# Mutating a nanobody against a BrnT family toxin

The target is a bacterial toxin of the BrnT family: MLCKHRFLFCCGSNTLTSDINGIIIIPMFDFDEQKSLLNLAKHGIDFIDARQLWNDPAILEIPARTTDEPRYLLIGKIAGKHWSCVVTYRDDRIRIISVRRSRKEEVALYES

The starting binder is a 122-residue nanobody: EVQLVESGGGLVQPGGSLTLSCAASGFTFSLSDMAWYRQAPGKKRELVAGIGFLGVTNYADSVKGRFTISRDNAKNSVYLQMNSLRAEDTAVYYCAADDPFSDSDGDEPDYWGQGTLVTVSS

The two are predicted to dock like this:
């Protein structure tokens, strides 16, 4: 299922924004700092900058069938480039697990 | 626990055909890119065929037109139909997966099977 409506996020802490339906949403992110640094070295983006993905109103969310905690693959754009981000949701927080450039077929799914 | 289990290897005459199968479990197969690699004795492991999660395929030049990769998401399986086999196709064939939800790093496939031997001999 494609999910078009997403959080609006501004750089910096505790920025309040509103979007579709006038709901004020403050995205709360959580992640492992060591994994964020490794992700930057490997893929050219850290988890701080990856939060910009939630500014894409066309972001696509695909649930994973896993035996452990549920995971989601988010596909979206940051500054004209497609990124794919793995997350889990914990309480009201978005835990970023990894982010990389989107694969060719992931771009095709996003643009379809 | 992730598993990739290859089957269908064996001895075949030149010009013959074989179908390799790979049964996958323990990861999100339907969103994973799948591939077949092969390794002949004394040679580097090489990509033979790949198939993306939307079904887009690619092939090494040496097998194009003779081999066909396919997948069945309902059975969590990937197949390699090998036709017009040649002596140079003799190798251990490996199933490999690239799982978008894996935490592993590197540019290599995330998971490998143990391999199945294909021998093309008179």
């Amino acid at each position: 299922m494609l999910c078009k409506h997403r959080f609006l996020f501004c750089c910096g802490s505790n920025t309040l924004t509103s979007d579709i339906n006038g709901i004020i949403i403050i995205p709360m992110f959580d992640f492992d700092e060591q994994k964020s640094l490794l992700n930057l070295a490997k893929h050219g983006i850290d988890f701080i900058d990856a939060r910009q993905l939630w500014n894409d109103p066309a972001i696509l969310e695909i649930p994973a069938r896993t035996t452990d905690e549920p995971r989601y693959l988010l596909i979206g754009k940051i500054a004209g480039k497609h990124w794919s981000c793995v997350v889990t949701y914990r309480d009201d927080r978005i835990r970023i697990i990894s982010v990389r450039r989107s694969r060719k077929e992931e771009v095709a799914l996003y643009e379809s | 626990e992730v598993q990739l289990v290859e089957s269908g290897g064996g001895l075949v005459q030149p010009g013959g055909s074989l179908t390799l199968s790979c049964a996958a479990s323990g990861f999100t197969f339907s969103l994973s890119d799948m591939a077949w690699y092969r390794q002949a004795p004394g040679k580097k492991r090489e990509l033979v065929a790949g198939i993306g999660f939307l079904g887009v395929t690619n092939y090494a030049d040496s097998v194009k037109g003779r081999f066909t990769i396919s997948r069945d998401n309902a059975k969590n399986s990937v197949y390699l139909q090998m036709n017009s086999l040649r002596a140079e196709d003799t190798a251990v064939y490996y199933c490999a997966a690239d799982d978008p939800f894996s935490d592993s790093d590197g540019d290599e496939p995330d998971y490998w099977g143990q391999g199945t031997l294909v021998t093309v001999s008179s």

Residues are numbered sequentially along each chain, not by an antibody scheme. Structures and outcomes alike are computed, so each comparison rests on prediction rather than experiment.

The starting design uses all three binding loops. In CDR2, the backbones of F53, L54 and V56 hydrogen-bond to E105 on a target helix, and F53 lies against target E105, E106 and L109. In CDR3, F101 nestles among target A64, R71, Y72, L73 and V86, while D98 and P100 meet target R103 and D105 touches target K42. In CDR1, L31 rests on target I62, and D33 sits near the like charge of target E105.

Each step mutates the parent, the best design so far. Mutations are carried forward only when the variant is predicted to improve on it.

1. F53N/D98Q versus the parent: the predicted advantage goes to the parent. The variant has no reliable pose, so its contacts are unknown. Asparagine removes the ring that binder F53 lays on the target helix, and glutamine removes a negative charge near target R103. Either loss could matter.

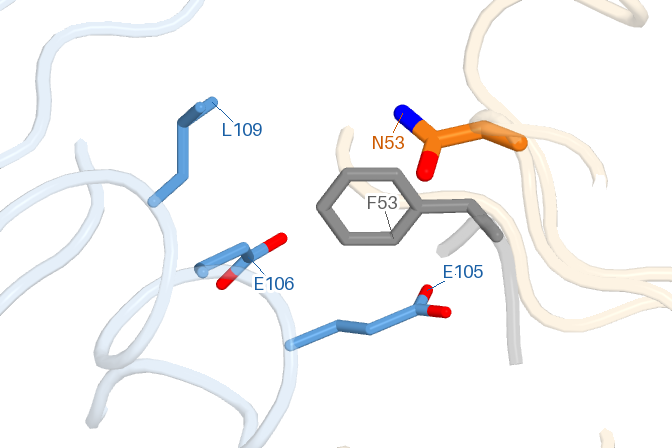
F53N beside target E105, E106 and L109, with the old side chain in gray, the new one in orange and target residues in blue. Each close-up shows one of several predicted models, with close polar atoms joined by dashes; the text counts only contacts that most of the models share.

2. The L31I/D33T variant is expected to be about as able to bind as the parent, which stays. Binder I31 rests on target I62 as leucine does. T33 removes the like charge near target E105 but finds no lasting contact, and binder D98 loses its backbone hydrogen bond to target R103. Small gains and losses may cancel.

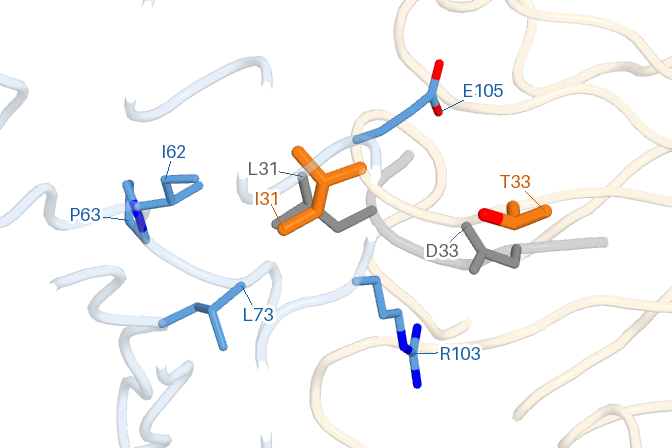
L31I/D33T with target I62, P63, L73, R103 and E105.

3. V56S leaves the binder's predicted hold on the target tighter than the parent's. Valine sets a nonpolar side chain against target E105. Serine keeps the backbone hydrogen bond and adds another through its hydroxyl, which probably suits the carboxylate better. Elsewhere, the contact between binder D105 and target K42 becomes a salt bridge. V56S is carried forward.

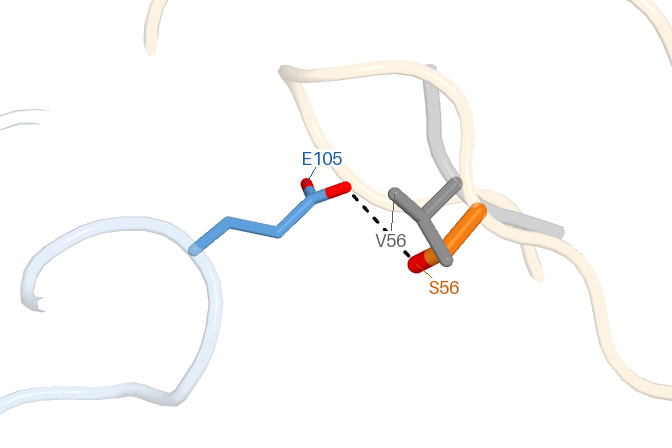
V56S beside target E105.

4. With F53N's position changed instead as part of F53I/S56N, the binder is predicted to bind far less readily than the parent. No dependable pose emerges. Isoleucine replaces the flat ring on the target helix with a branched side chain, and asparagine replaces the hydroxyl bonded to target E105. Both alter the same CDR2 patch, and their effects cannot be separated.

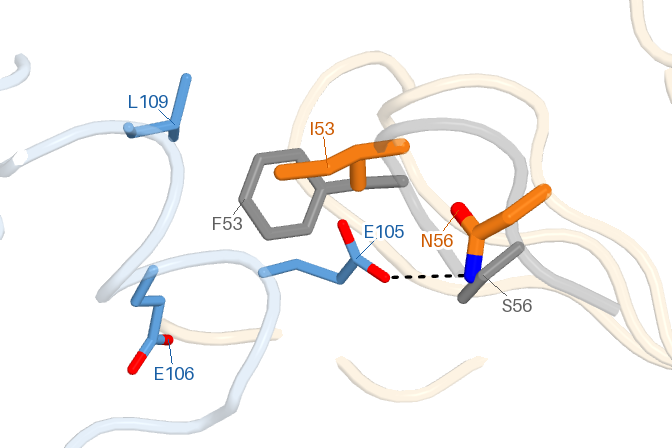
F53I/S56N with target E105, E106 and L109.

5. Carrying F53W/F101M, the binder forms a modelled interaction far weaker than the parent's. The variant cannot be placed with confidence. Tryptophan may be too bulky for the spot on the target helix, while flexible methionine may be a poor substitute for the ring lying against target A64, R71, Y72 and L73.

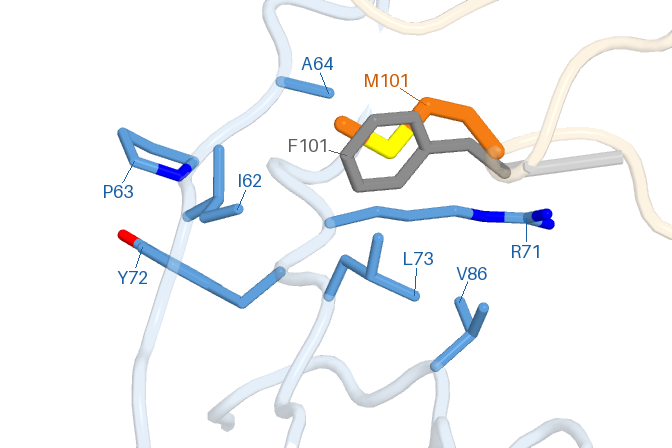
F101M, with the variant laid onto the earlier design's pose, among target I62, P63, A64, R71, Y72, L73 and V86.

6. Next is P100Y/F101L, which is predicted to underperform the parent in binding by a wide margin. Its pose is uncertain. In the parent, binder P100 only grazes the target, but its rigidity may help position neighboring F101. This variant gives up both that constraint and the aromatic ring at binder position 101, and either could be responsible.

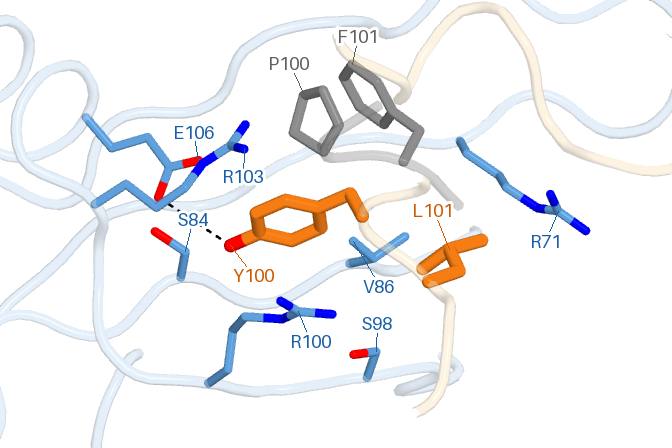
P100Y/F101L with target R71, S84, V86, S98, R100, R103 and E106.

7. L54V versus the parent: computed binding favors the parent. Valine still touches target E105 and keeps its backbone hydrogen bond there, but neighboring binder G55 loses its own. A side chain that branches closer to the backbone may shift CDR2 enough to disturb its fit around the glutamate.

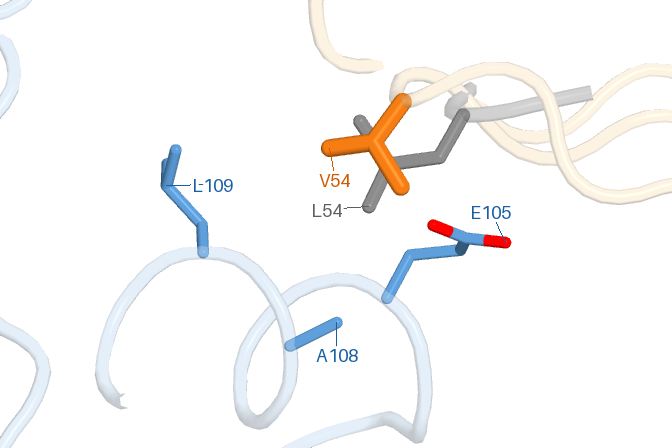
L54V beside target E105, A108 and L109.

8. The D33S/F53M variant is expected to be less able to bind than the parent. Binder D33 forms a salt bridge with target R103 in this parent, whereas serine finds no steady partner. Methionine keeps the contacts with target E105 and E106 but no longer covers L109. The bridge from binder D105 to target K42 also goes, so lost packing and lost charge pairing may both contribute.

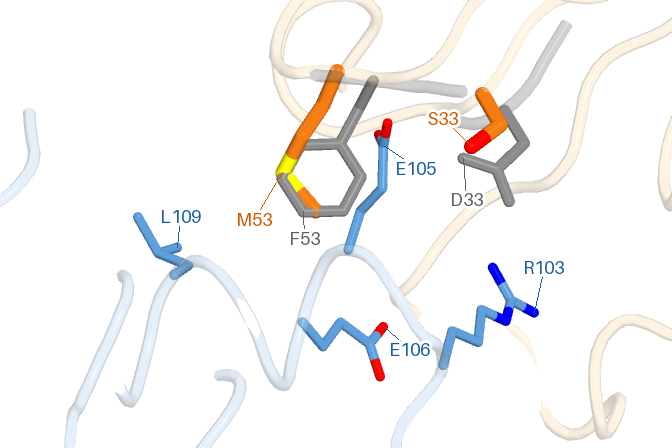
D33S/F53M with target R103, E105, E106 and L109.

9. D98L leaves the predicted hold on the target about as it was, and the parent stays. Leucine keeps the backbone hydrogen bond to target R103 and also leans against that residue, while binder D33 loses its salt bridge to it. Binder position 98 apparently does not need a negative charge, perhaps because packing can compensate.

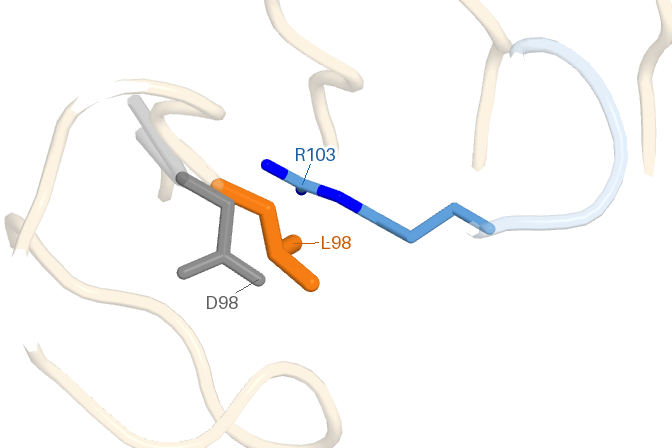
D98L beside target R103.

10. With L54H, the binder is predicted to bind less readily than the parent. Histidine touches target E105 and L109, but the backbone hydrogen bonds from binder positions 53 and 54 to E105 disappear, as does the bridge from binder D33 to target R103. As with valine, replacing this leucine seems to unsettle the loop's hydrogen bonding.

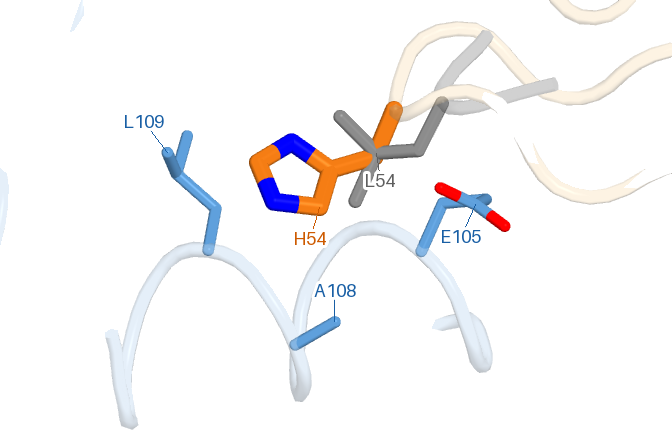
L54H beside target E105, A108 and L109.

11. Carrying L31Y/D105S, the binder forms a modelled interaction stronger than the parent's. Tyrosine stays on target I62, binder F101 now also reaches target I62 and P63, and binder T28 gains a hydrogen bond to the backbone of target R65. Serine gives up the salt bridge and backbone hydrogen bond to target K42. A closer fit around I62 may outweigh that loss, though neither mutation is tested alone. Both are carried forward.

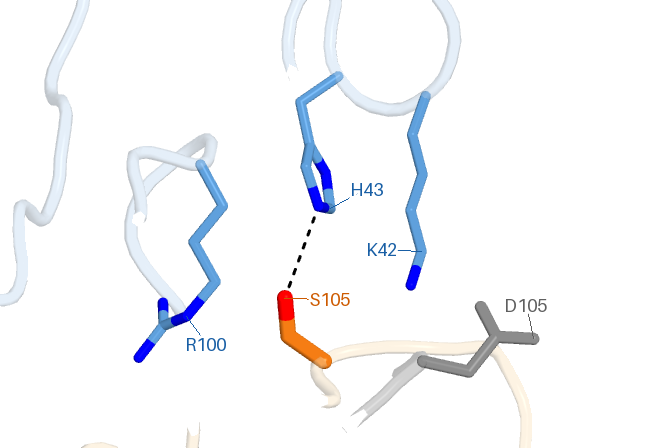
D105S with target K42, H43 and R100.

12. Next is L54F/S105T, whose predicted binding falls far short of the parent's. Binder F54 keeps its backbone bond to target E105, but its side chain lies on A108 and L109 instead. Binder G55 and S56 lose their backbone bonds to target E105, and F101 loses its bond to target R71. New contacts with target K42, through binder T105 and a D103 salt bridge, apparently do not make up the difference.

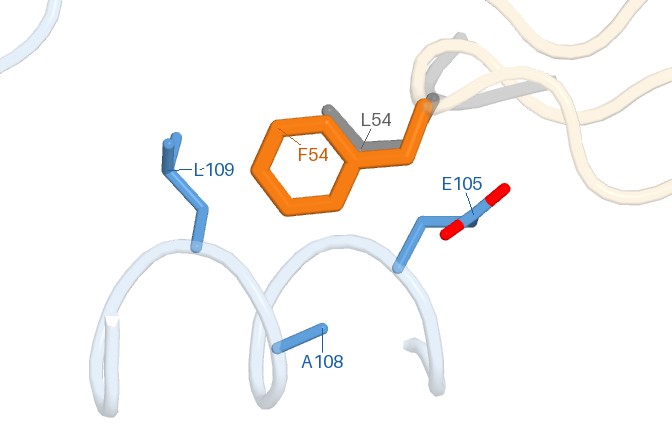
L54F beside target E105, A108 and L109.

13. Y31A/S102P versus the parent: a large predicted advantage goes to the parent. The variant settles into no trustworthy pose. Alanine removes most of the side chain resting on target I62. Binder S102 only brushes the target, but proline there could distort the backbone next to F101.

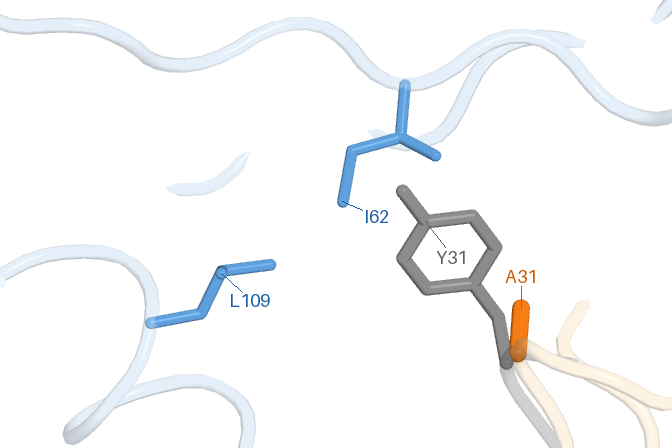
Y31A, with the variant laid onto the earlier design's pose, near target I62 and L109.

14. The Y31D/D98A variant is expected to bind less well than the parent. Aspartate leaves target I62 for A64 and R65 and hydrogen-bonds to the backbones of target R65 and T66. Alanine loses the bond to target R103. Binder T28 lets go of target R65, and binder F53 trades target E105 for L73. The binder appears to shift, gaining polar contacts at the expense of established ones.

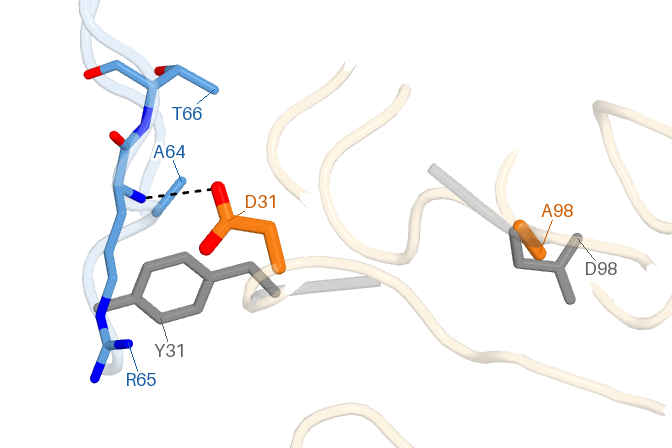
Y31D/D98A, with the old binder laid onto the new pose, near target A64, R65 and T66.

15. D98Y/E108D leaves the computed hold on the target tighter than the parent's. Tyrosine only skims target R103, without the backbone hydrogen bond that aspartate makes, and binder position 108 has no lasting target contact before or after. The contacts do not explain this gain. Both CDR3 mutations are carried forward.

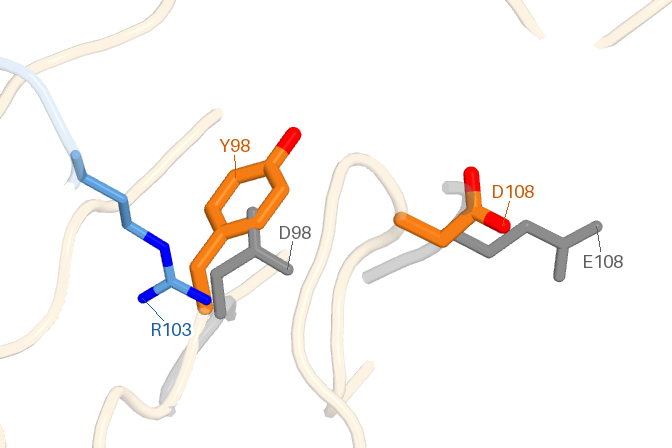
D98Y/E108D with target R103.

16. With G55L/S105I, the binder is predicted to bind less readily than the parent. Leucine keeps glycine's backbone bond to target E105. Binder S105 rests on target R100 in this parent, whereas isoleucine merely grazes target K42 and H43, and binder D103 loses its salt bridge to target R71. The visible losses lie in CDR3, although a cost from replacing glycine cannot be excluded.

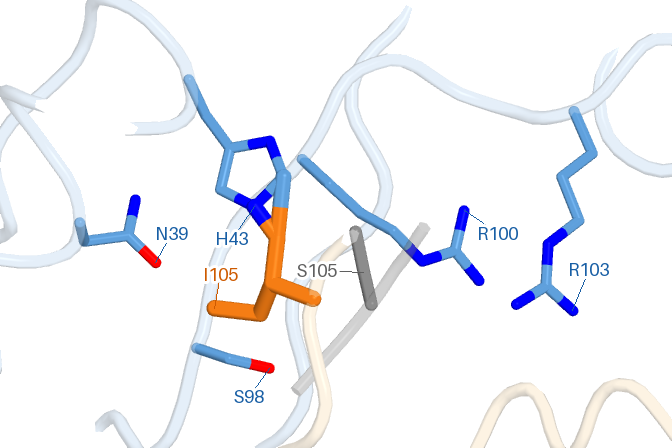
S105I with target N39, H43, S98, R100 and R103.

17. Carrying D99Y/D103S, the binder forms a modelled interaction weaker than the parent's. Binder D103 pairs with positively charged target K35 and R71 and lies against I97. Neutral serine loses those salt bridges, while binder Y99 makes only glancing contacts. The lost charge pairing plausibly outweighs a new backbone hydrogen bond from binder S102 to target S98, but neither mutation is isolated.

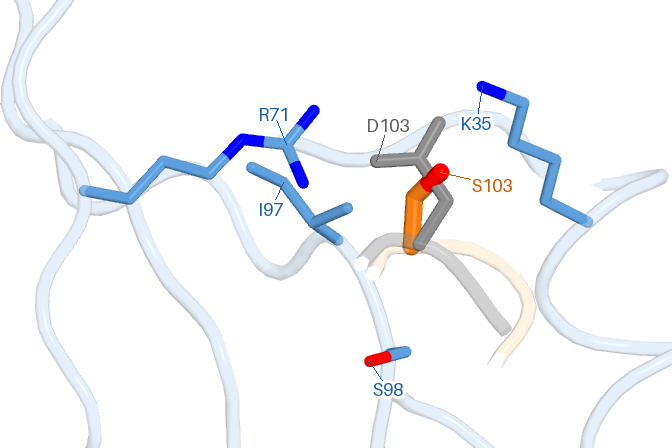
D103S with target K35, R71, I97 and S98.

The best design overall comes from step 15. It carries L31Y/V56S/D98Y/D105S/E108D and is predicted to bind far better than the start, with a confidently modelled interface.

Its sequence is: EVQLVESGGGLVQPGGSLTLSCAASGFTFSYSDMAWYRQAPGKKRELVAGIGFLGSTNYADSVKGRFTISRDNAKNSVYLQMNSLRAEDTAVYYCAAYDPFSDSSGDDPDYWGQGTLVTVSS

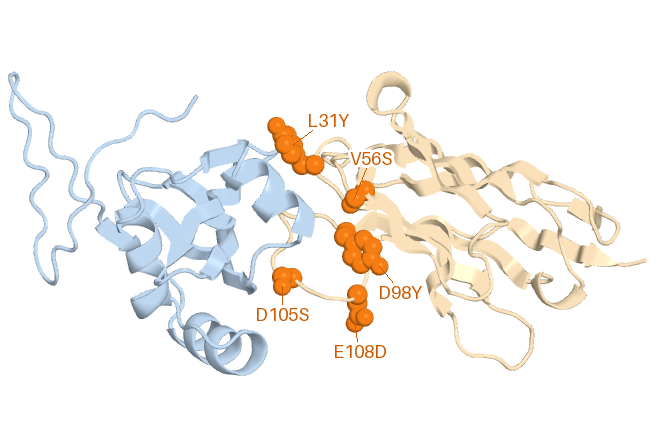
The whole final complex, with the target in pale blue, the binder in pale orange and side chains that differ from the start as orange spheres.

Against this target, the predictions favor a CDR2 whose backbone, from position 53 to 56, hydrogen-bonds to target E105. Serine at binder position 56 adds a side-chain bond and is the only gain traced to a single mutation. Leucine is preferred at 54, where every replacement tried comes with lost backbone bonds.

They also favor aromatic rings on the target's nonpolar surfaces: binder F53 on the helix by target L109, binder F101 among target I62 to A64 and R71 to L73, and binder Y31 on target I62. Every variant replacing either phenylalanine fares worse, as do those with alanine or aspartate at 31, though always alongside another mutation.

Elsewhere in CDR3, the predictions support an acidic residue at binder position 103, facing target K35 and R71, and a small serine at 105, while binder position 98 accepts leucine or tyrosine. They argue against stripping away the rings, altering the backbone beside binder F101, or gaining peripheral contacts at the cost of the hydrogen bonds to target E105.